# Reshaping an antibody against a nucleotidyltransferase domain-containing protein

The target is a nucleotidyltransferase domain-containing protein: MMEILDEIRKIAMKRKEILAAGLFGSLARGNYNERSDIDVFVITERELSLEEQDKLYHEFSGLIERFKRDVTVLVYDIEGLKKVPSWQTLNLIRDAIFAYDRGGIKEVFREILRKAEERGIVYDEKDGVFKLRRPGRVVFSL

The starting antibody Fv, numbered sequentially along each chain: VH: EVQLVESGGGLVKPGGSLKLSCAASGFAIRNQNMSWVRQTPEKRLELVAHIEVIGNPTYYPDTVKGRFTISRDNAKNTLYLQMSSLKSEDTAMYYCTRVFLNDNAIYYWGQGTTLTVSS VL: DIVMTQSHKFMSTSVGDRVSITCKASQDVGDWLAWYQQRPGQSPKLLIYSASKRYTGVPDRFTGSGSGTDFTFTISSVQAEDLAVYYCQQTYDQPSTFGGGTKLEIK

The two are predicted to dock like this:
């Protein structure tokens, strides 16, 4: 865990457009196995082009060889993140362990979770996911 | 260079089945929300399947629910659309698409592959 | 389903003119709306998302406005290459849905 976070931090620090980066998914929750992916989130100061996003993934691909796990890299710009587009975004935010944060993104994540709770969106500890108290989709903004 | 290349389209009889493929290059589909969107001969656009990265949830409109299945193979970097019980109204150009993680907008469209369902 | 309506299938304009294309949602979709351009023989491409944000590389003459149920896409000074069909899409809910399209012809 700590070695993976250190490597994510080193990669993220090299790019001024990166405000924060860290882990989500099973590694962040602590319920992983030997086949579990390294799930990386990256928060950028602005929307990246297709080419810029793909270069960023390439820079994190070194984690595959070093840790012998497949790597998923999800890139969100800060403005898009604040619109909170989906259930998976809330689950990512809930599970997140930060390797690097220079943009106050931890506070943004906390605010998103607080607003979700105000809207009646409840985390189900048994299933490890957010659920609505009643059926519906999650679409809100900070 | 980023590319999405659809294949597997063709002529099928009503009630038939067909599987479309979308080969991605220049990026890894494991990092992307992806959709299939069709364009009818009347030039109407309809999203027919959507798959998201986290947890692989899938979404379908009622017009195709139960008949179409979206899936992906991250190792092959390929998105699929399995179609069954095909009807004449399924005749369309089918596009493989990249969707934002933080929006349901589509920021990249493939070239398309044509399906014709005819007696 | 959220129904997206573009009331004009067809619009005629001249190079240099300002043109506006409208889109109406059957329910409040906030600012979760995108606009696409499809030139003849090409795949659609994204111009506007979040109702008013230009996608990377999209020229300044393309703008979007509106929220809730009523949306407008504007070309401030039409160019010859703007001959295309323009579609709106609600991006509020999945499965997302598209308007019927507005074909812009250049005189």
């Amino acid at each position: 865990m700590m070695e993976i976070l250190d490597e994510i931090r080193k990669i993220a620090m090299k790019r001024k457009e990166i405000l924060a980066a860290g882990l989500f998914g099973s590694l962040a929750r602590g319920n992983y196995n030997e086949r579990s992916d390294i799930d990386v989130f990256v928060i950028t100061e602005r929307e990246l082009s297709l080419e810029e996003q793909d270069k960023l993934y390439h820079e994190f691909s070194g984690l595959i060889e070093r840790f012998k796990r497949d790597v998923t890299v999800l890139v969100y710009d800060i403005e898009g993140l604040k619109k909170v587009p989906s259930w998976q975004t809330l689950n990512l935010i809930r599970d997140a362990i930060f390797a690097y944060d220079r943009g106050g993104i931890k506070e943004v994540f906390r605010e998103i979770l607080r607003k979700a709770e105000e809207r009646g969106i409840v985390y189900d500890e048994k299933d490890g996911v957010f659920k609505l108290r009643r059926p519906g989709r999650v679409v809100f903004s900070l | 260079e980023v590319q999405l290349v659809e294949s597997g389209g063709g002529l099928v009889k009503p009630g038939g089945s067909l599987k479309l493929s979308c080969a991605a290059s220049g990026f890894a589909i494991r990092n992307q929300n992806m959709s299939w969107v069709r364009q009818t001969p009347e030039k109407r656009l309809e999203l027919v399947a959507h798959i998201e990265v986290i947890g692989n949830p899938t979404y379908y409109p009622d017009t195709v629910k139960g008949r179409f299945t979206i899936s992906r193979d991250n190792a092959k970097n390929t998105l699929y659309l399995q179609m069954s019980s095909l009807k004449s109204e399924d005749t369309a150009m089918y596009y493989c698409t990249r969707v934002f993680l933080n929006d349901n907008a589509i920021y990249y469209w493939g070239q398309g592959t044509t399906l014709t369902v005819s007696s | 389903d959220i129904v997206m309506t573009q009331s004009h299938k067809f619009m005629s304009t001249s190079v240099g003119d300002r043109v506006s294309i409208t889109c109406k949602a059957s329910q409040d979709v906030g600012d979760w709306l995108a606009w696409y351009q499809q030139r003849p023989g090409q795949s659609p491409k994204l111009l506007i998302y979040s109702a008013s944000k230009r996608y990377t590389g999209v020229p300044d003459r393309f703008t979007g406005s509106g929220s809730g149920t009523d949306f407008t896409f504007t070309i401030s000074s039409v160019q010859a290459e703007d001959l295309a069909v323009y579609y709106c899409q609600q991006t509020y809910d999945q499965p997302s849905t598209f308007g019927g399209g507005t074909k812009l012809e250049i005189k």

All the structures here are predictions, and every effect on binding is computed from them rather than measured.

## Light CDR3 at target Val139

The first mutant is light Y92Q, which replaces a tyrosine resting on target Val139. The Y92Q variant is predicted to bind about as well as the start. Glutamine rests on the same valine, so the contact seems not to need a ring. The starting sequence remains the working design, the one on which each new mutant is built.

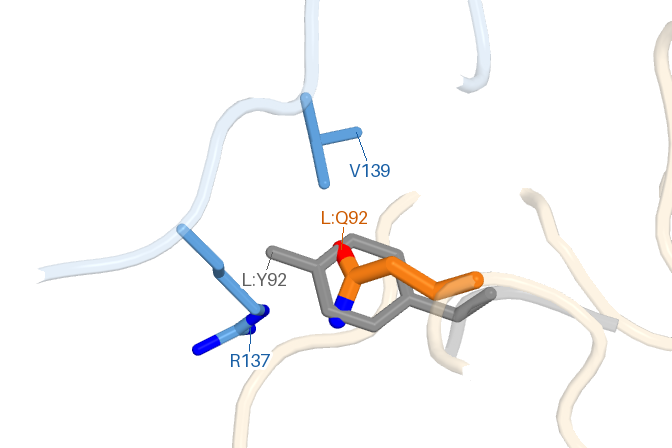
Light Y92Q beside target Arg137 and Val139, with the old side chain gray, the new one orange and target residues blue. These views use one predicted model apiece and draw its polar contacts as dashes; the discussion ignores those that don't recur across predictions.

## Heavy CDR3 and the loops around it

Next comes heavy R98K/L101V with light Y55F. In heavy CDR3, Arg98 forms a salt bridge with target Asp54 and Leu101 lies against target Leu74 and Tyr76, while light Tyr55 touches target Glu47. Together, the changes increase predicted affinity, and this becomes the working design.

Heavy Lys98 now leans on target Leu50, heavy Val101 keeps target Tyr76, and light Phe55 has no lasting contact. Nearby, heavy Tyr107 gains a hydrogen bond to the Leu50 backbone as heavy Tyr108 leaves that residue. Repacking around the leucine may help, but the contacts do not clearly explain the gain.

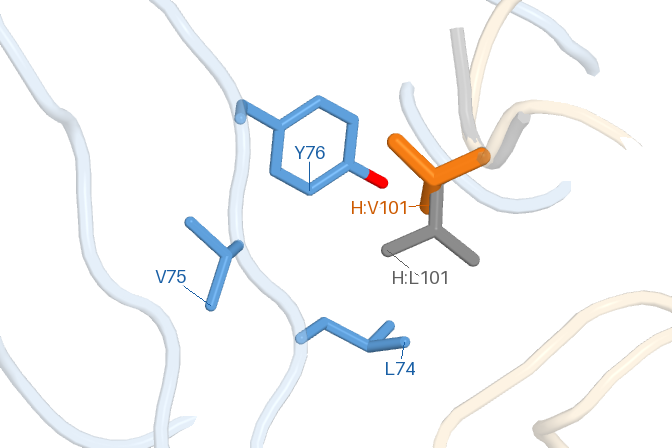
Heavy L101V with target Leu74, Val75 and Tyr76.

Heavy I54Y/N102M with light W32M alters three loops. Heavy Ile54, in CDR2, sits against target Phe24 and Leu74 and both touches and hydrogen-bonds target Gln88. Heavy Asn102 meets target Tyr76 and bonds to the Gly80 backbone, and light Trp32 covers target Lys83, Val84 and Val139. Carrying these substitutions, the antibody is expected to be a far weaker binder than the working design.

Heavy Tyr54 leaves target Leu74 and reaches as far as target Arg29 and Asp95, bonding to both. Heavy Met102 packs without the hydrogen bond, and light Met32 loses hold of the target. Any of these could be costly, and the new bonds evidently do not compensate.

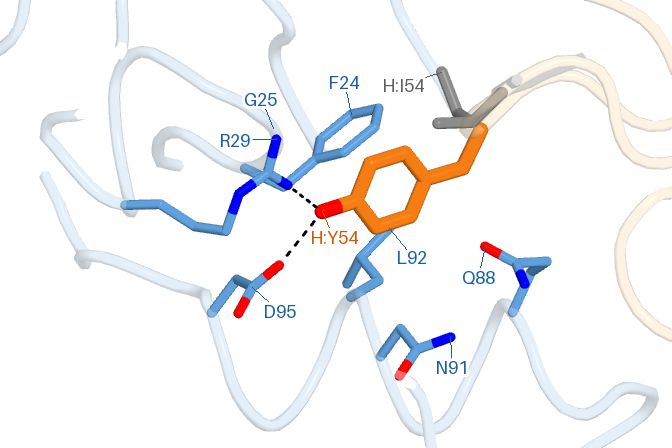
Heavy I54Y among target Phe24, Arg29, Gln88, Leu92 and Asp95.

Heavy Y107R replaces the tyrosine that touches target Leu50 and bonds to its backbone. The variant binds about equally in the prediction and is not kept. Arginine forms a salt bridge with target Glu47 and a hydrogen bond to the target Leu48 backbone, apparently an even trade.

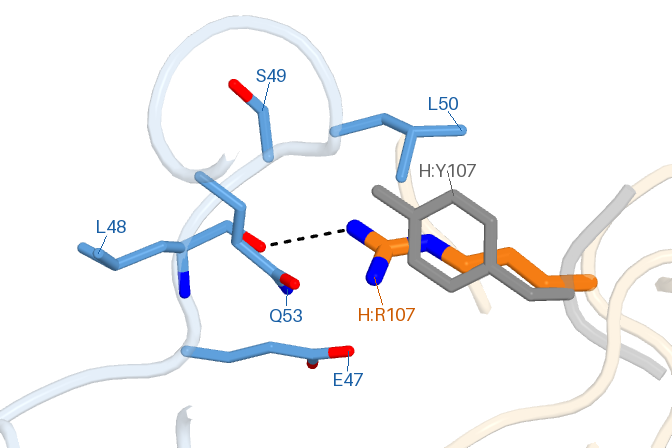
Heavy Y107R near target Glu47, Leu48 and Leu50.

Heavy F100R changes a phenylalanine that only grazes target Glu47. This substitution raises the computed affinity and joins the working design. Heavy Arg100 lies along Glu47 and forms salt bridges with both it and target Asp77, so a positive charge probably suits this acidic patch better than a nonpolar ring. Among other shifts, heavy Gln32 reaches target Leu50 as heavy Tyr107 leaves it, and heavy Pro57 meets target Gln88.

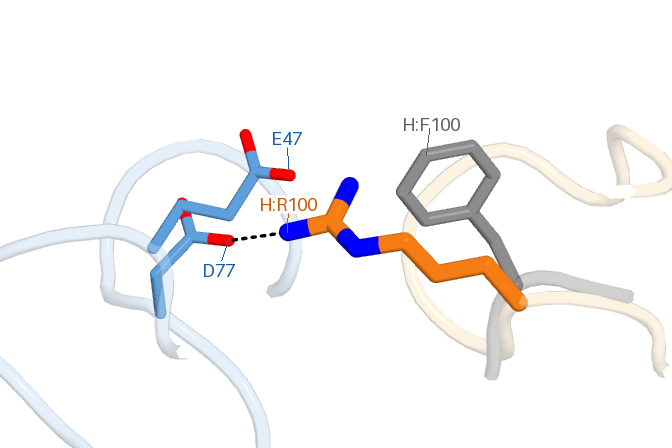
Heavy F100R with target Glu47 and Asp77.

Heavy Y108R replaces a tyrosine that, in the working design, is back against target Leu50. With Y108R, the antibody is predicted to be a weaker binder. The arginine hardly reaches the leucine, and heavy Lys98 loses it too. Unlike position 100, this site gives arginine no acidic partner, and swapping a ring for a charge may unsettle the local packing.

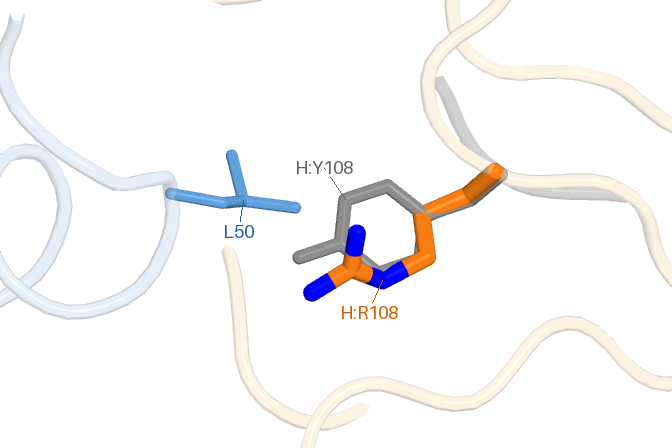
Heavy Y108R beside target Leu50.

Heavy V101L restores the original leucine where valine now touches target Leu74 and Tyr76. The variant is expected to bind about equally, so valine stays. Leucine touches the same pair, suggesting that either aliphatic side chain serves and that L101V alone was not behind the earlier gain.

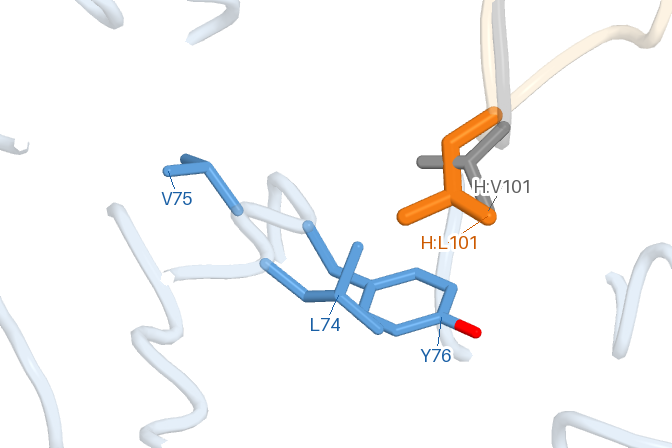
Heavy V101L with target Leu74, Val75 and Tyr76.

Heavy N102S shortens an asparagine that contacts target Tyr76 and Gly80 and bonds to the Asp77 backbone. The change leaves modelled affinity about where it was and is not adopted. Serine gives up the packing but still bonds to target Asp77, while light Trp32 and Tyr92 pick up target Val138. A small polar residue seems sufficient here.

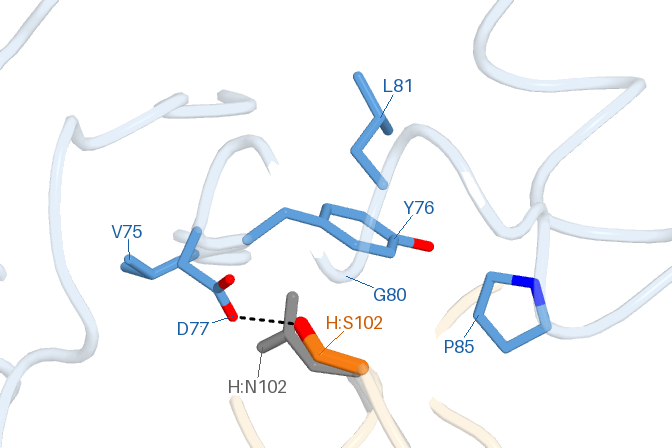
Heavy N102S near target Tyr76, Asp77 and Gly80.

## Contacts across both chains

Heavy E52T/R100I with light D93P replaces three charged residues. Heavy Glu52 brushes target Ser86 and Gln88, heavy Arg100 pairs with target Glu47 and Asp77, and light Asp93 pairs with target Arg137. This mutant is predicted to be a far weaker binder than the working design.

It cannot be placed reliably on the target, so its contacts are unknown. Removing salt bridges from both chains is a plausible cause, though proline could also distort light CDR3.

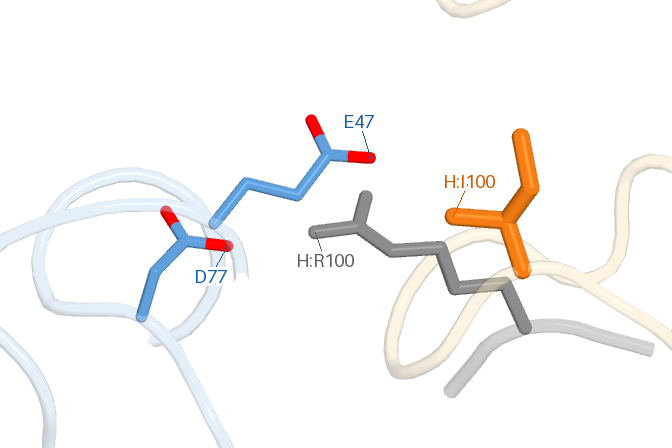
Heavy R100I near target Glu47 and Asp77, with the mutant laid onto the earlier design's pose.

Heavy F27W/N31W/N102R comes with light V29T. In heavy CDR1, Phe27 touches target Leu50, and Asn31 fits against target Tyr57 and Val73, bonding to the latter's backbone. Heavy Asn102 contacts target Tyr76, Asp77 and Gly80, and light Val29 skims target Val139. The variant binds far worse in the prediction.

Both tryptophans find packing and heavy Arg102 pairs with target Asp77, while light Thr29 makes no consistent contact. However, heavy Trp31 lacks the backbone bond, and heavy Ala28 and Arg30 both lose target Tyr57. Extra bulk may be lifting CDR1 out of place, although no substitution is tested alone.

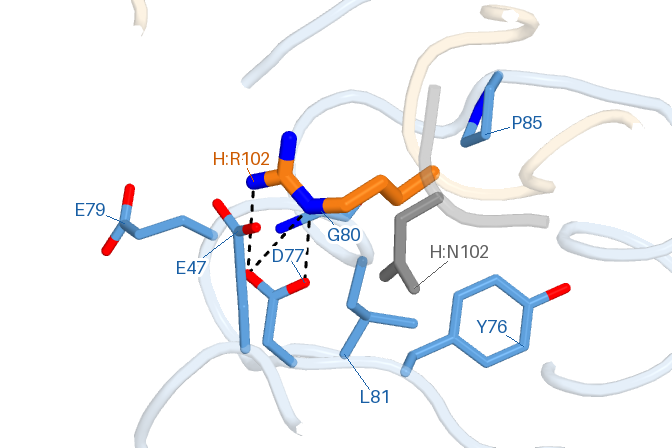
Heavy N102R among target Glu47, Tyr76, Asp77 and Gly80.

## Light CDR1 and target Lys83

Heavy Y107E/Y108W is combined with light D28R/W32R. Heavy Tyr107 and light Asp28 make only glancing contact, with target Glu47 and Val139 respectively. Heavy Tyr108 rests on target Leu50, and light Trp32 on target Lys83 and Pro85. The combination increases predicted affinity, and all four substitutions enter the working design.

Light Arg32 stays against target Lys83 and hydrogen-bonds to the backbones of Lys83 and Phe140, whereas the other new side chains scarcely meet the target. Heavy Glu52 gains a bond to target Ser86, and heavy Arg100 keeps its salt bridge to target Glu47 but loses Asp77. The backbone bonds are an appealing explanation, but the credit belongs to the set.

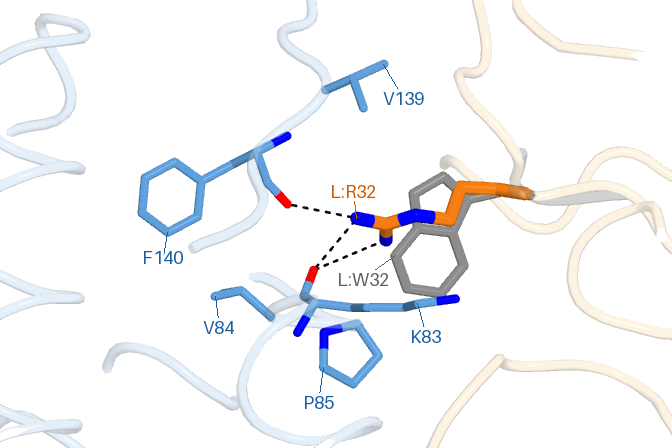
Light W32R with target Lys83, Pro85, Val139 and Phe140.

Heavy G26L/N104D is paired with light R32E/Y49K. Heavy Gly26 is just within reach of target Asp54, and heavy Asn104 bonds to the target Pro85 backbone. Light Arg32 holds the backbone at target Lys83 and Phe140, and light Tyr49, in the framework, bonds to target Glu47. Carrying these changes, the antibody is expected to be a weaker binder.

Light Lys49 makes a salt bridge with Glu47 and heavy Leu26 stays marginal, but light Glu32 disengages and heavy Asp104 loses its bond. Carboxylates cannot donate hydrogen bonds to backbone carbonyls, which may account for the decline.

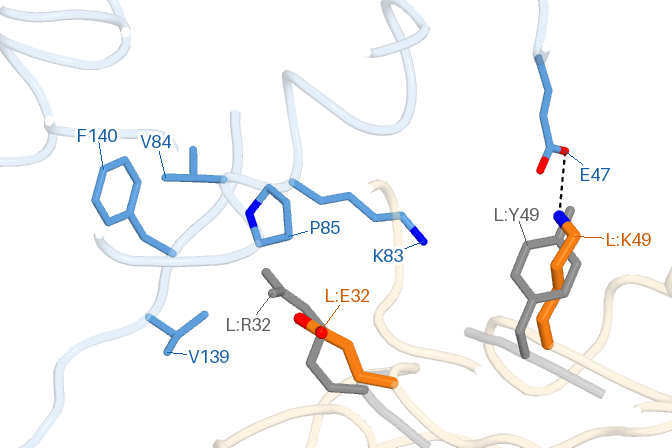
Light R32E/Y49K with target Glu47, Lys83, Pro85 and Phe140.

## Heavy CDR1 and CDR2

Heavy F27I/N31E/P57I/E107V spans all three heavy loops. Phe27 lies on target Leu50, Asn31 on target Tyr57 and Val73, and Pro57 on target Gln88, while Glu107 grazes Leu50. The variant is predicted to bind worse.

The antibody docks differently. Heavy Glu31 pairs with target Arg29 but also lies near the like charges of target Asp39 and Asp95. Neither isoleucine holds a contact, and heavy Val107 only brushes target Asp70. Losing the CDR1 contacts may be what lets the pose shift.

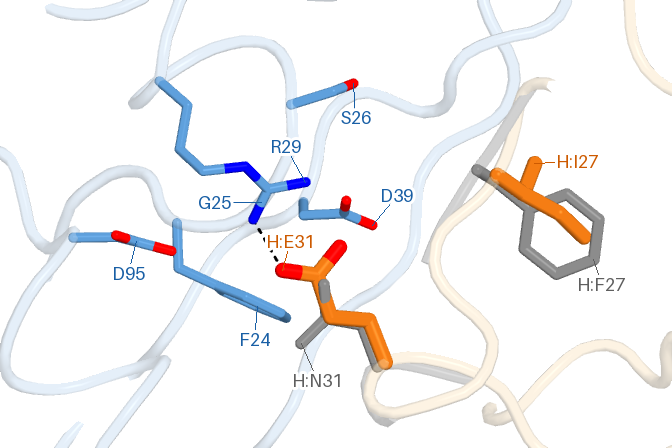
Heavy F27I/N31E near target Phe24, Arg29, Asp39 and Asp95, with the old binder laid onto the new pose.

Heavy N31S/E107Y with light R32W shortens one side chain and restores two starting residues. Beforehand, heavy Asn31 engages target Tyr57 and Val73, heavy Glu107 skims target Leu50, and light Arg32 bonds to target Lys83 and Phe140. These changes sharply decrease computed affinity.

Heavy Ser31 keeps the bond to the Val73 backbone but not the packing, and heavy Phe27 and Arg30 lose packing too. Light Trp32 returns to target Lys83 and Pro85 without the backbone bonds, and heavy Tyr107 remains peripheral. A looser heavy CDR1 and the missing light-chain bonds could both contribute.

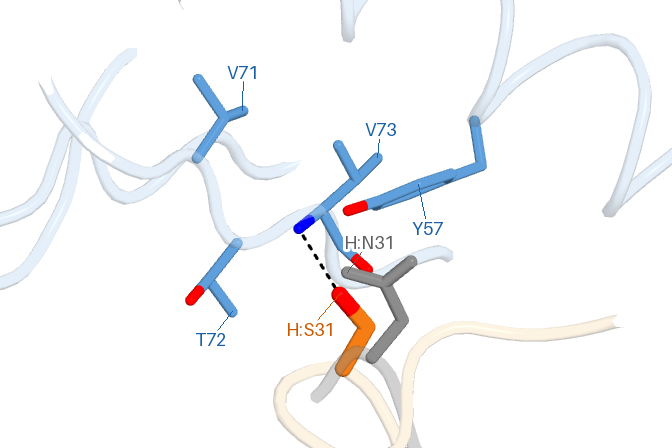
Heavy N31S with target Tyr57, Val71, Thr72 and Val73.

In heavy F27L/R30Y/Y59R/W108Y, the outgoing Phe27 touches target Leu50, while Tyr59 and Trp108 lightly brush target Gln88 and Leu50 respectively. Heavy Arg30 pairs with target Asp37, lies against target Tyr57, Asp70 and Val71, and bonds to Thr72 and the Val71 backbone. The mutant is expected to be a far weaker binder than the working design.

No trustworthy arrangement of the complex emerges. Tyrosine is unlikely to reproduce arginine's network of charge and hydrogen bonds, making R30Y a reasonable suspect, though an unproven one.

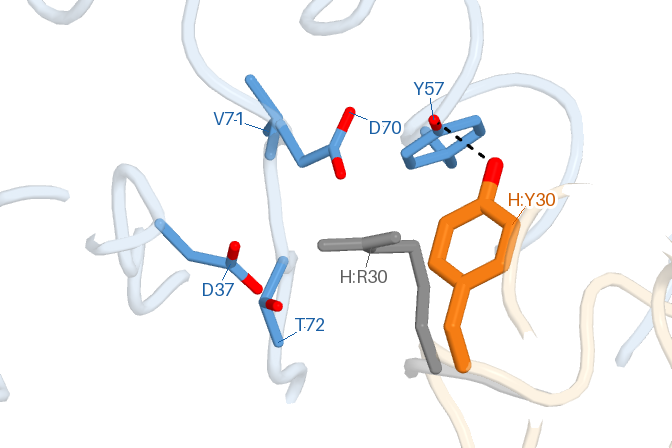
Heavy R30Y with target Asp37, Tyr57, Asp70, Val71 and Thr72.

Heavy Y59F removes the hydroxyl from a CDR2 tyrosine in faint contact with target Gln88. The variant is modelled to bind about equally, and tyrosine stays. Phenylalanine is just as peripheral, and although heavy Ile54 loses target Phe24, the hydroxyl appears to matter little.

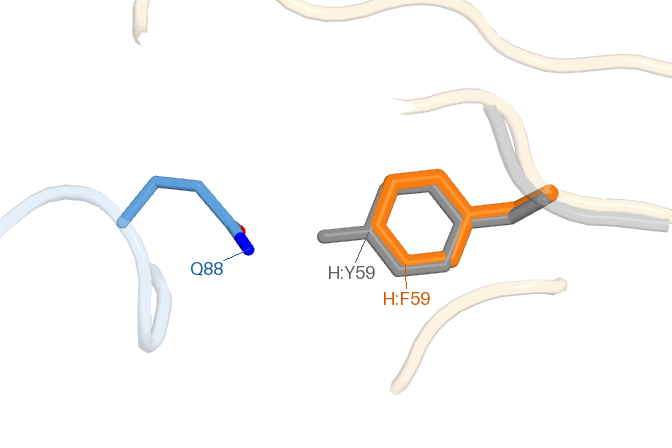
Heavy Y59F beside target Gln88.

## Light Asp31 at target Lys83

Light D31Y replaces the CDR1 aspartate that forms a salt bridge with target Lys83. The change greatly decreases predicted affinity. Tyrosine finds no stable partner, and the antibody adopts a different pose. As this is the only substitution, it suggests that the charge pair helps position the light chain, or that a large ring does not fit there.

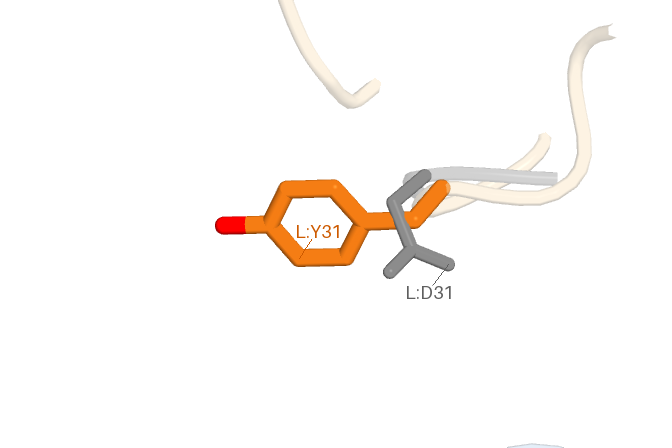
Light D31Y, with the old binder laid onto the new pose and no target residue close enough to draw.

## The whole interface

The best design carries heavy R98K/F100R/L101V/Y107E/Y108W and light D28R/W32R/Y55F. It is predicted to bind far better than the start, with a confidently modelled interface.

Its sequence is: VH: EVQLVESGGGLVKPGGSLKLSCAASGFAIRNQNMSWVRQTPEKRLELVAHIEVIGNPTYYPDTVKGRFTISRDNAKNTLYLQMSSLKSEDTAMYYCTKVRVNDNAIEWWGQGTTLTVSS VL: DIVMTQSHKFMSTSVGDRVSITCKASQRVGDRLAWYQQRPGQSPKLLIYSASKRFTGVPDRFTGSGSGTDFTFTISSVQAEDLAVYYCQQTYDQPSTFGGGTKLEIK

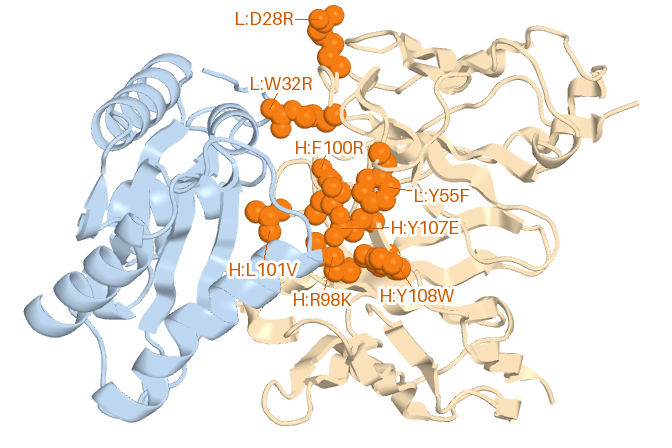
The final complex, with the target pale blue, the binder pale orange and side chains that differ from the start shown as orange spheres.

The predictions favor charges placed opposite specific partners: heavy Arg100 at target Glu47, heavy Arg30 at target Asp37, light Asp31 at target Lys83 and light Asp93 at target Arg137. Single substitutions support heavy Arg100 and light Asp31, while the others rest on combined changes. So does the apparent preference for side chains that hydrogen-bond to the target's backbone, such as heavy Asn31, heavy Asn104 and light Arg32.

Around target Leu74, the models favor aliphatic packing from heavy Ile54 and either valine or leucine at heavy 101. Near target Leu50, they favor keeping heavy Phe27 and an aromatic residue at heavy 108. Heavy 102 accepts asparagine or serine, and heavy 59, heavy 107 and light 92 also allow some freedom.

The predictions argue against crowding heavy CDR1 or trimming its packing, swapping hydrogen-bond donors for acids, and adding arginine at heavy 108. Even a new salt bridge may bring no predicted gain when it comes at the cost of existing contacts.